# Reading a minibinder's interface with an MqsR toxin

The starting design is a 94-residue minibinder that sits against a type II toxin-antitoxin system MqsR family toxin from Megamonas hypermegale.

Target sequence: MSSIDDIEEFLCKVRVLIANNKFRFLKKRKKNMISLALLGLTPEDIPEIIAELRYENYSSGPEDDRDREDKNCIWVFGYQYEEYEIYIKLKITTEELLNISFHIAEYPMKYPHKN

Starting design: QDARFERLKRKLKKRIERYIRYRRNGGSPEGAEYEREFRRRKAANSDLAPNMDVDDAEEILEEVLEAKNLEELLPAELKYLRLQYKGFDEDDNQ

Co-folded model of the target and the binder:
């Protein structure tokens, strides 16, 4: 579990990368595409939502990327959008912010720093 | 009354009608003018890559207008995403 200071530091980097157009969304994940359709969102909406994330939205991380040899790089956030809770998984690579997951949460998410 | 269905239907209808008007007024589906018209933010790497001609757009609009619920609307929403943006693949095997 990360401290508020660590989360804020991560989110600061996230916002800088978005502002510098260093953002990529994984469209090939079927759950991501279906969730965009169900939420009535398009890819342009995603970085706007991610830039609004605060430490209260933090759920977990950093964790290892088990699909890669990357350690302590996966961060998970939740975001309330209308009647839905969005599961957001982020990774900062060497050059960009990668949004790995952006889909409707299957189960209620936990927020360590939210009441 | 399904406020969410009505909201989503209105959003997709407006997007499609805007695209049809743009194309019918001589707008190109490519280039900087298209991106300015249909991209809300420079930072969004949306991969706008329209493979949607006016006939496709009109077909989607008809599907939207005929949809009576979310189940009927969802195929039109997915078709819009697949035709308007690069990287959304119908044959996703993952």

The binder's helix 4 lies along a target helix bearing M33, A37 and L38. Helix 1 runs beside it, presenting basic side chains to the target's E82 and E83 and to the backbone around G40. Two binder loops, one carrying N45 to D47 and the other Y85 and F88, cover the target's F23 to K27 and T42 to E44.

All structures and gains or losses in binding here are computational predictions, unchecked by experiment. Each mutant makes one substitution in the working design, the best design up to that point, and is compared with it.

## Helices 1 and 4

Q: The binder's E77, in helix 4, rests against the target's A37. What happens when E77K reverses its charge?

A: The mutant is about level with the working design by the score, and E77 stays. Lysine still touches A37 and adds a hydrogen bond to the backbone of the target's L41, while some helix 1 contacts rearrange. Both side chains have a long aliphatic stem, which may matter more here than the charge at the tip.

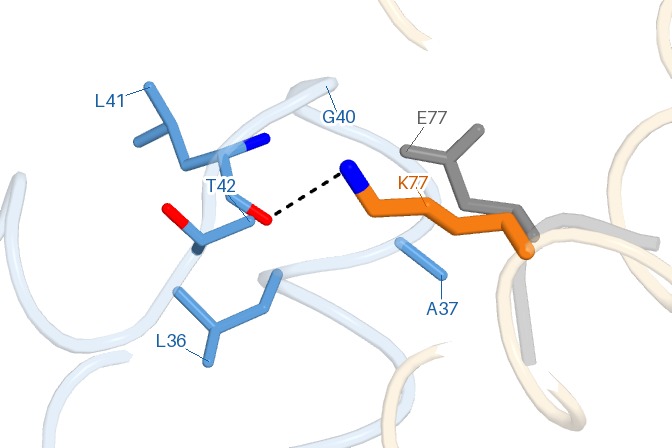
E77K beside target L36, A37, G40, L41 and T42, with the old side chain in gray, the new one in orange and target residues in blue. In every panel, a dashed line is a polar contact in that particular model; a bond that most other predictions lack is treated as absent in the text.

Q: In helix 1, R4 forms a salt bridge with the target's E83, hydrogen bonds to the L38 backbone, and both packs and hydrogen bonds with Y84. How does R4E fare?

A: It is far inferior by the score and is dropped. The prediction no longer settles on a reliable pose. Glutamate cannot donate arginine's hydrogen bonds, and it probably meets repulsion from the target's E82 and E83.

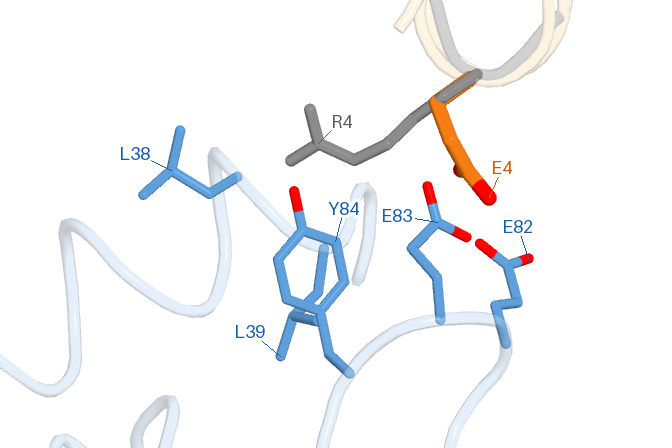
R4E overlaid on the earlier pose, with target L38, L39, E82, E83 and Y84.

Q: What about R4F, which offers an aromatic ring to the same target neighbours, L38, E83 and Y84?

A: By the score, this too is far inferior, again without a dependable pose, so R4 remains. A ring could in principle pack on Y84, but cannot supply a salt bridge or side-chain hydrogen bonds. Together, the two mutants suggest that the site needs arginine's charge or hydrogen bond donors.

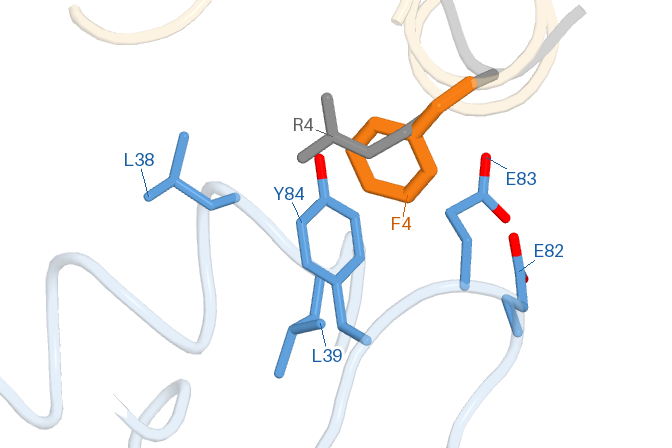
R4F near target L38, L39, E82, E83 and Y84.

Q: L12, further along helix 1, has no consistent contact with the target. What does L12Y do?

A: The mutant is superior by the score and becomes the working design. Tyrosine hydrogen bonds to the backbone of the target's A37, likely because it has the reach and the hydroxyl that leucine lacks. Elsewhere, the binder's D92 meets target K28, while R15 loses its bond to G40 and R82 leaves M33.

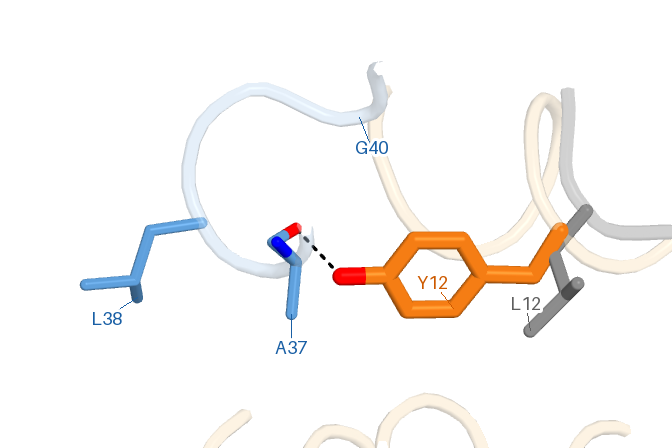
L12Y with target A37, L38 and G40.

Q: The binder's R15 now leans on the target's T42. Does R15K, with the same charge on a smaller head, change things?

A: The score shows little difference, and R15 is retained. Lysine packs against the target's L41 and T42, hydrogen bonds to T42 and pairs with D45. Meanwhile Y12 shifts its hydrogen bond from A37 to L41, and the binder's E77 and D92 lose contacts. The gains and losses plausibly cancel.

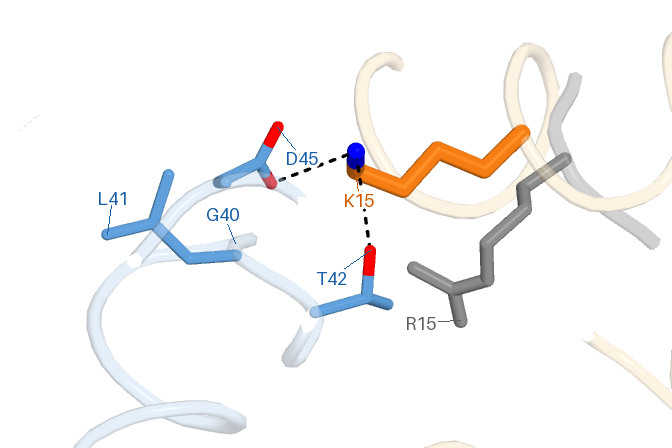
R15K alongside target G40, L41, T42 and D45.

## The middle loop and the two helices

Q: L48, in the binder's middle loop, only grazes the target's E44. How does the larger side chain of L48Y do?

A: It is inferior by the score and is set aside. Tyrosine makes no more of E44 than leucine did, while the binder's L81 loses A37 and F88 loses P43. The extra bulk may nudge the binder out of its fit.

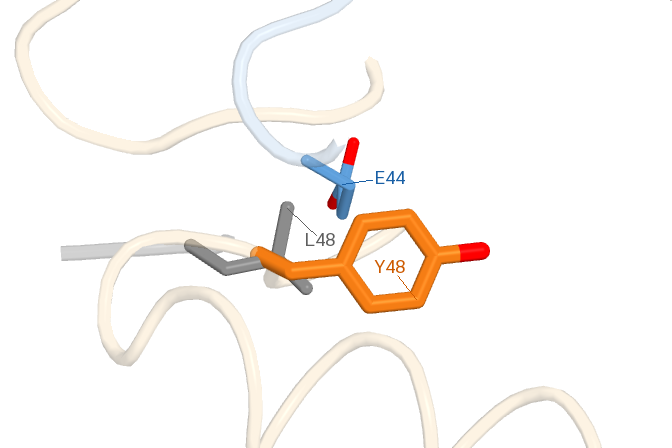
L48Y next to target E44.

Q: On helix 4, L74 packs against the target's A37 and L38. What follows from trimming it with L74A?

A: The result is far inferior by the score, and leucine stays. No trustworthy pose emerges. A single methyl group probably cannot reach across this hydrophobic patch, leaving a gap between the helices.

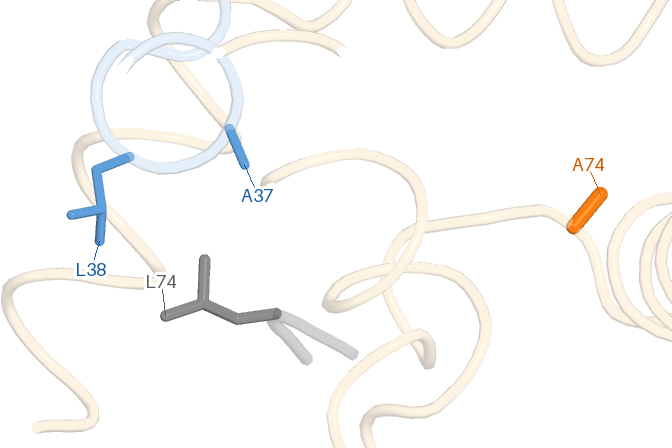
L74A overlaid on the earlier pose, with target A37 and L38.

Q: In the working design, K11 of helix 1 hydrogen bonds to the target's Y81 and L39 backbone, touches G40 and forms a salt bridge with E82. What is the effect of K11T?

A: The two are roughly tied by the score, so K11 is kept. Threonine only brushes G40, and a few packing contacts elsewhere disappear. Lysine's network may be worth less than it looks, since exposed polar groups give up interactions with water to bind each other.

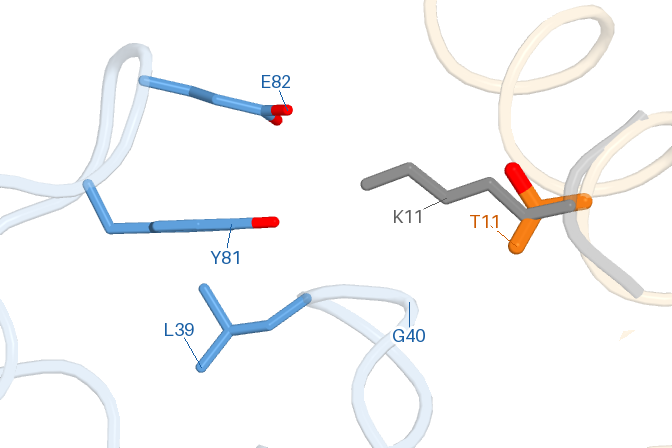
K11T with target L39, G40, Y81 and E82.

Q: Y22 lies in helix 1 with no lasting target contact. What comes of Y22E?

A: By the score it is superior, and it joins L12Y in the working design. Glutamate makes no steady contact either. The binder's L48 gains packing on target P47, while D47 loses its salt bridge with K27 and D92 leaves K28. These shifts do not clearly explain the gain, which might come from the binder's own fold or charge.

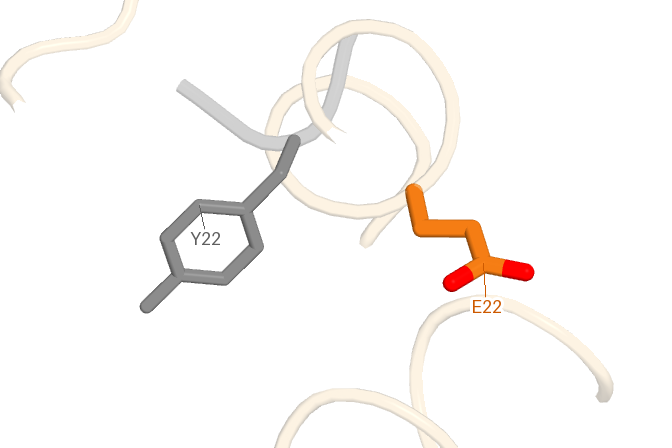
Y22E, with no target residue near enough to draw.

Q: Back on helix 4, E77 still touches the target's A37. How does E77D, one methylene shorter, compare?

A: It is far inferior by the score and is discarded. The model cannot place the binder with confidence. Since lysine is tolerated here and aspartate is not, length looks more important than charge. Aspartate is also a poorer helix former than either longer residue.

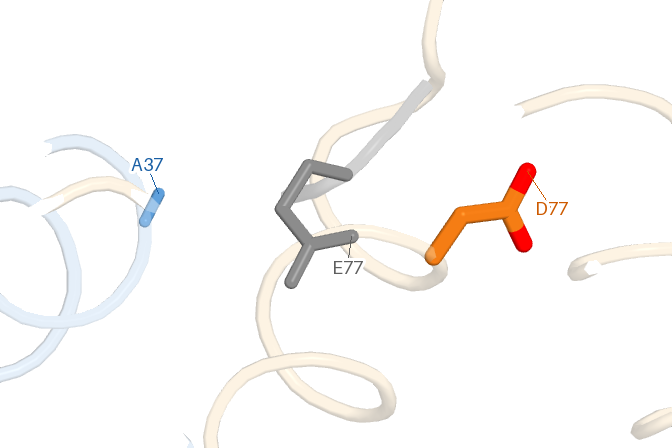
E77D overlaid on the earlier pose, with target A37.

Q: P50, in the middle loop, sits against the target's E44. What does P50Y bring?

A: This mutant is inferior by the score, and proline remains. Tyrosine finds no steady partner on the target, although the binder's Y85 picks up contact with K27. Proline restricts the backbone, so it may hold this loop in a shape that fits.

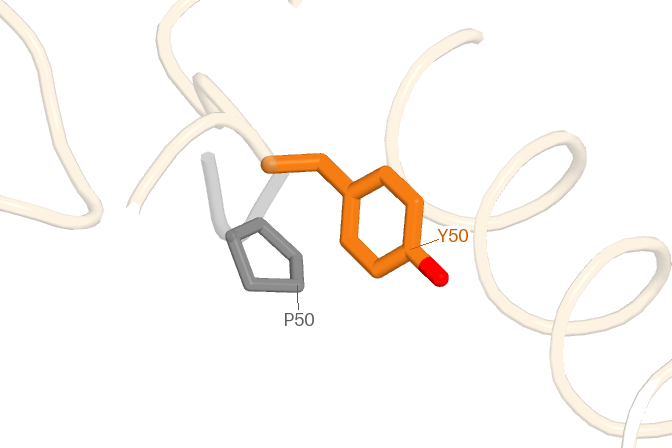
P50Y with the old binder overlaid on the new pose and no target residue near enough to draw.

Q: The binder's K11 bonds to the target's L39 backbone, Y81 and E82. Where does K11R land?

A: It is about even by the score and is not carried forward. Arginine keeps the L39 and E82 interactions and touches G40, but loses the Y81 bond; the binder's R7 and L8 also shed some packing. With threonine, lysine and arginine all comparable, this position appears permissive.

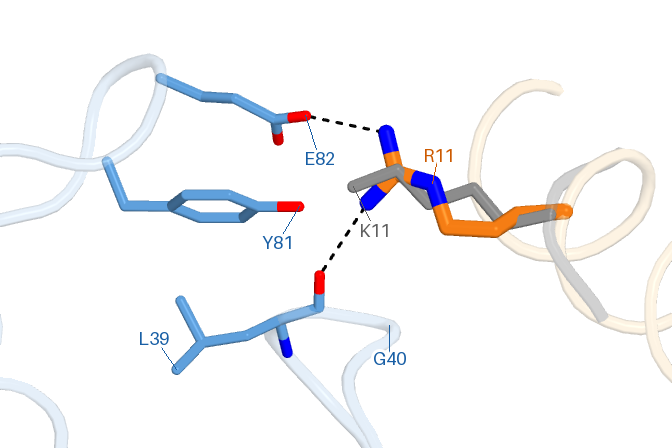
K11R with target L39, G40, Y81 and E82.

## The C-terminal loop

Q: The binder's Y85 lies across the target's T42, P43 and E44, hydrogen bonding to T42 and E44. What happens with Y85R?

A: The score puts it far inferior to the working design, which keeps tyrosine. The predicted pose becomes uncertain. Arginine could in principle pair with E44, but a flexible, charged chain is probably a poor replacement for a flat ring that packs while positioning a hydroxyl.

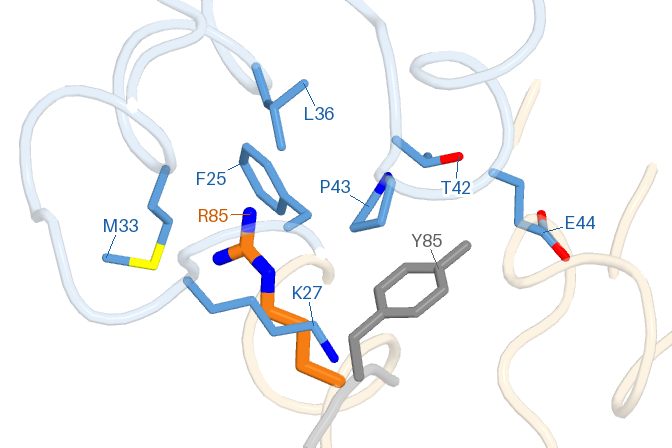
Y85R overlaid on the earlier pose, with target F25, K27, M33, L36, T42, P43 and E44.

Q: D89, in the same loop, makes no regular contact with the target. How does D89P turn out?

A: It is superior by the score and enters the working design alongside L12Y/Y22E. Proline packs against the target's K28, K30 and M33, while the binder's L81 gains contact with M33 and F88 with L36. Its nonpolar ring likely suits methionine and the lysine stems, and its rigidity may steady the loop.

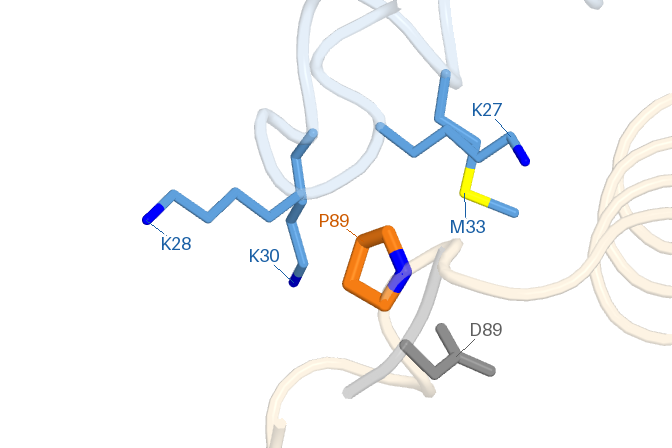
D89P with target K27, K28, K30 and M33.

## Along the binder's helices

Q: R21, in helix 1, has no steady partner on the target. Does R21A matter?

A: The score is essentially unchanged, and R21 stays. Alanine makes no steady contact either, and the rest of the interface is the same. This side chain appears to contribute little to predicted binding.

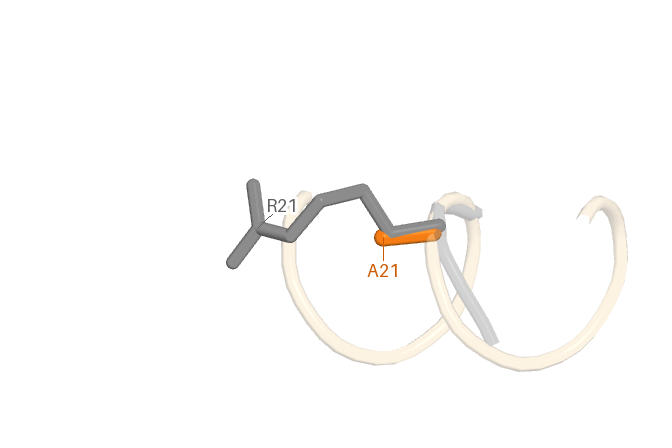
R21A, with no target residue near enough to draw.

Q: L78, on helix 4, packs against the target's M33. What about L78Q, similar in size but polar?

A: The mutant is far inferior by the score and is not kept. Glutamine still touches M33, and the binder's D47 regains its salt bridge with K27, but K11 loses its hydrogen bonds and R7 its packing on E82. Given the tolerance at position 11, the likelier cost is a polar amide against a hydrophobic surface.

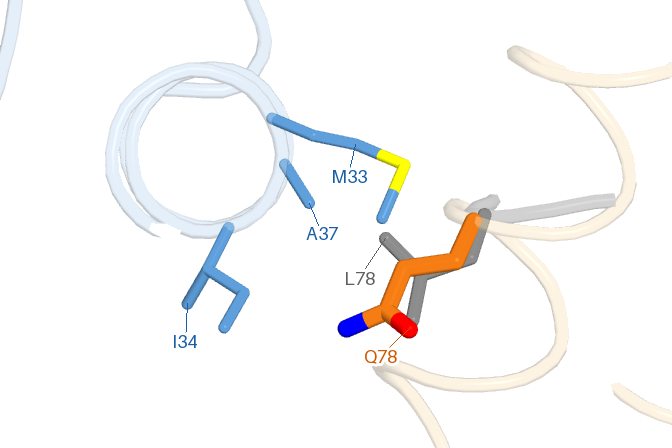
L78Q with target M33, I34 and A37.

Q: E66, in helix 3, makes no stable contact with the target. What does E66N change?

A: It is on a par by the score, so E66 remains. Asparagine also has no target partner. Elsewhere, the binder's R15 and D47 gain side-chain interactions, while Y12, N45 and D47 each lose a hydrogen bond to the target, apparently with little net effect.

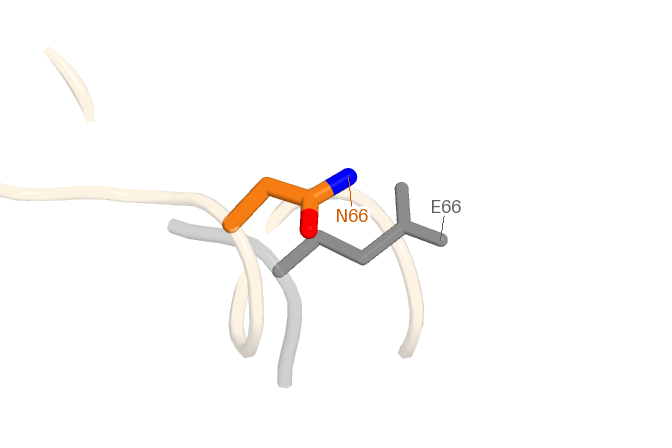
E66N, with no target residue near enough to draw.

## What this target wants

The best design overall carries L12Y/Y22E/D89P. It is far superior to the starting design by the score, and its interface is predicted with confidence.

Final design: QDARFERLKRKYKKRIERYIRERRNGGSPEGAEYEREFRRRKAANSDLAPNMDVDDAEEILEEVLEAKNLEELLPAELKYLRLQYKGFPEDDNQ

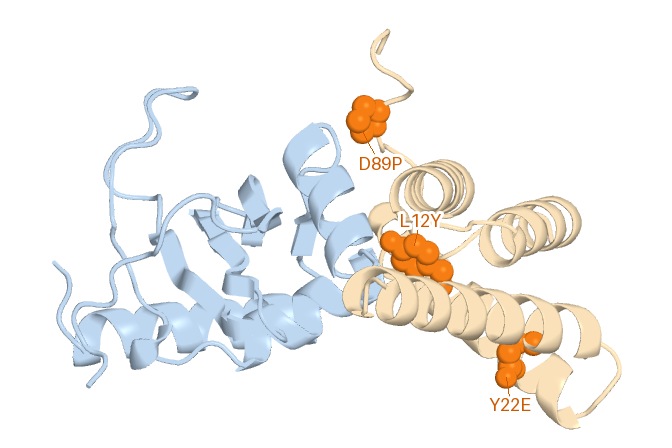
The whole final complex, with the target in pale blue, the binder in pale orange and side chains that differ from the start as orange spheres.

The predictions favor hydrophobic cover for the target's M33, A37 and L38. On binder helix 4, that means leucines at 74 and 78 and a long side chain, glutamate or lysine, at 77. The binder's L81 and F88 add modelled packing around M33, though neither is tested by substitution.

In the loops, they favor tyrosine at binder position 85 over the target's T42 to E44, proline at 89 against K28, K30 and M33, and the original L48 and P50. On helix 1, they favor arginine at 4, beside the target's Y84 and acidic loop, and tyrosine at 12 to reach the A37 backbone. Glutamate is preferred to tyrosine at 22 for reasons that remain unclear, while positions 11, 15, 21 and 66 accept the substitutions tried.

The changes the predictions advise against are shortening binder residues 74 or 77, making 78 polar, putting tyrosine at 48 or 50, exchanging Y85 for arginine, and replacing R4 with an acidic or purely hydrophobic side chain.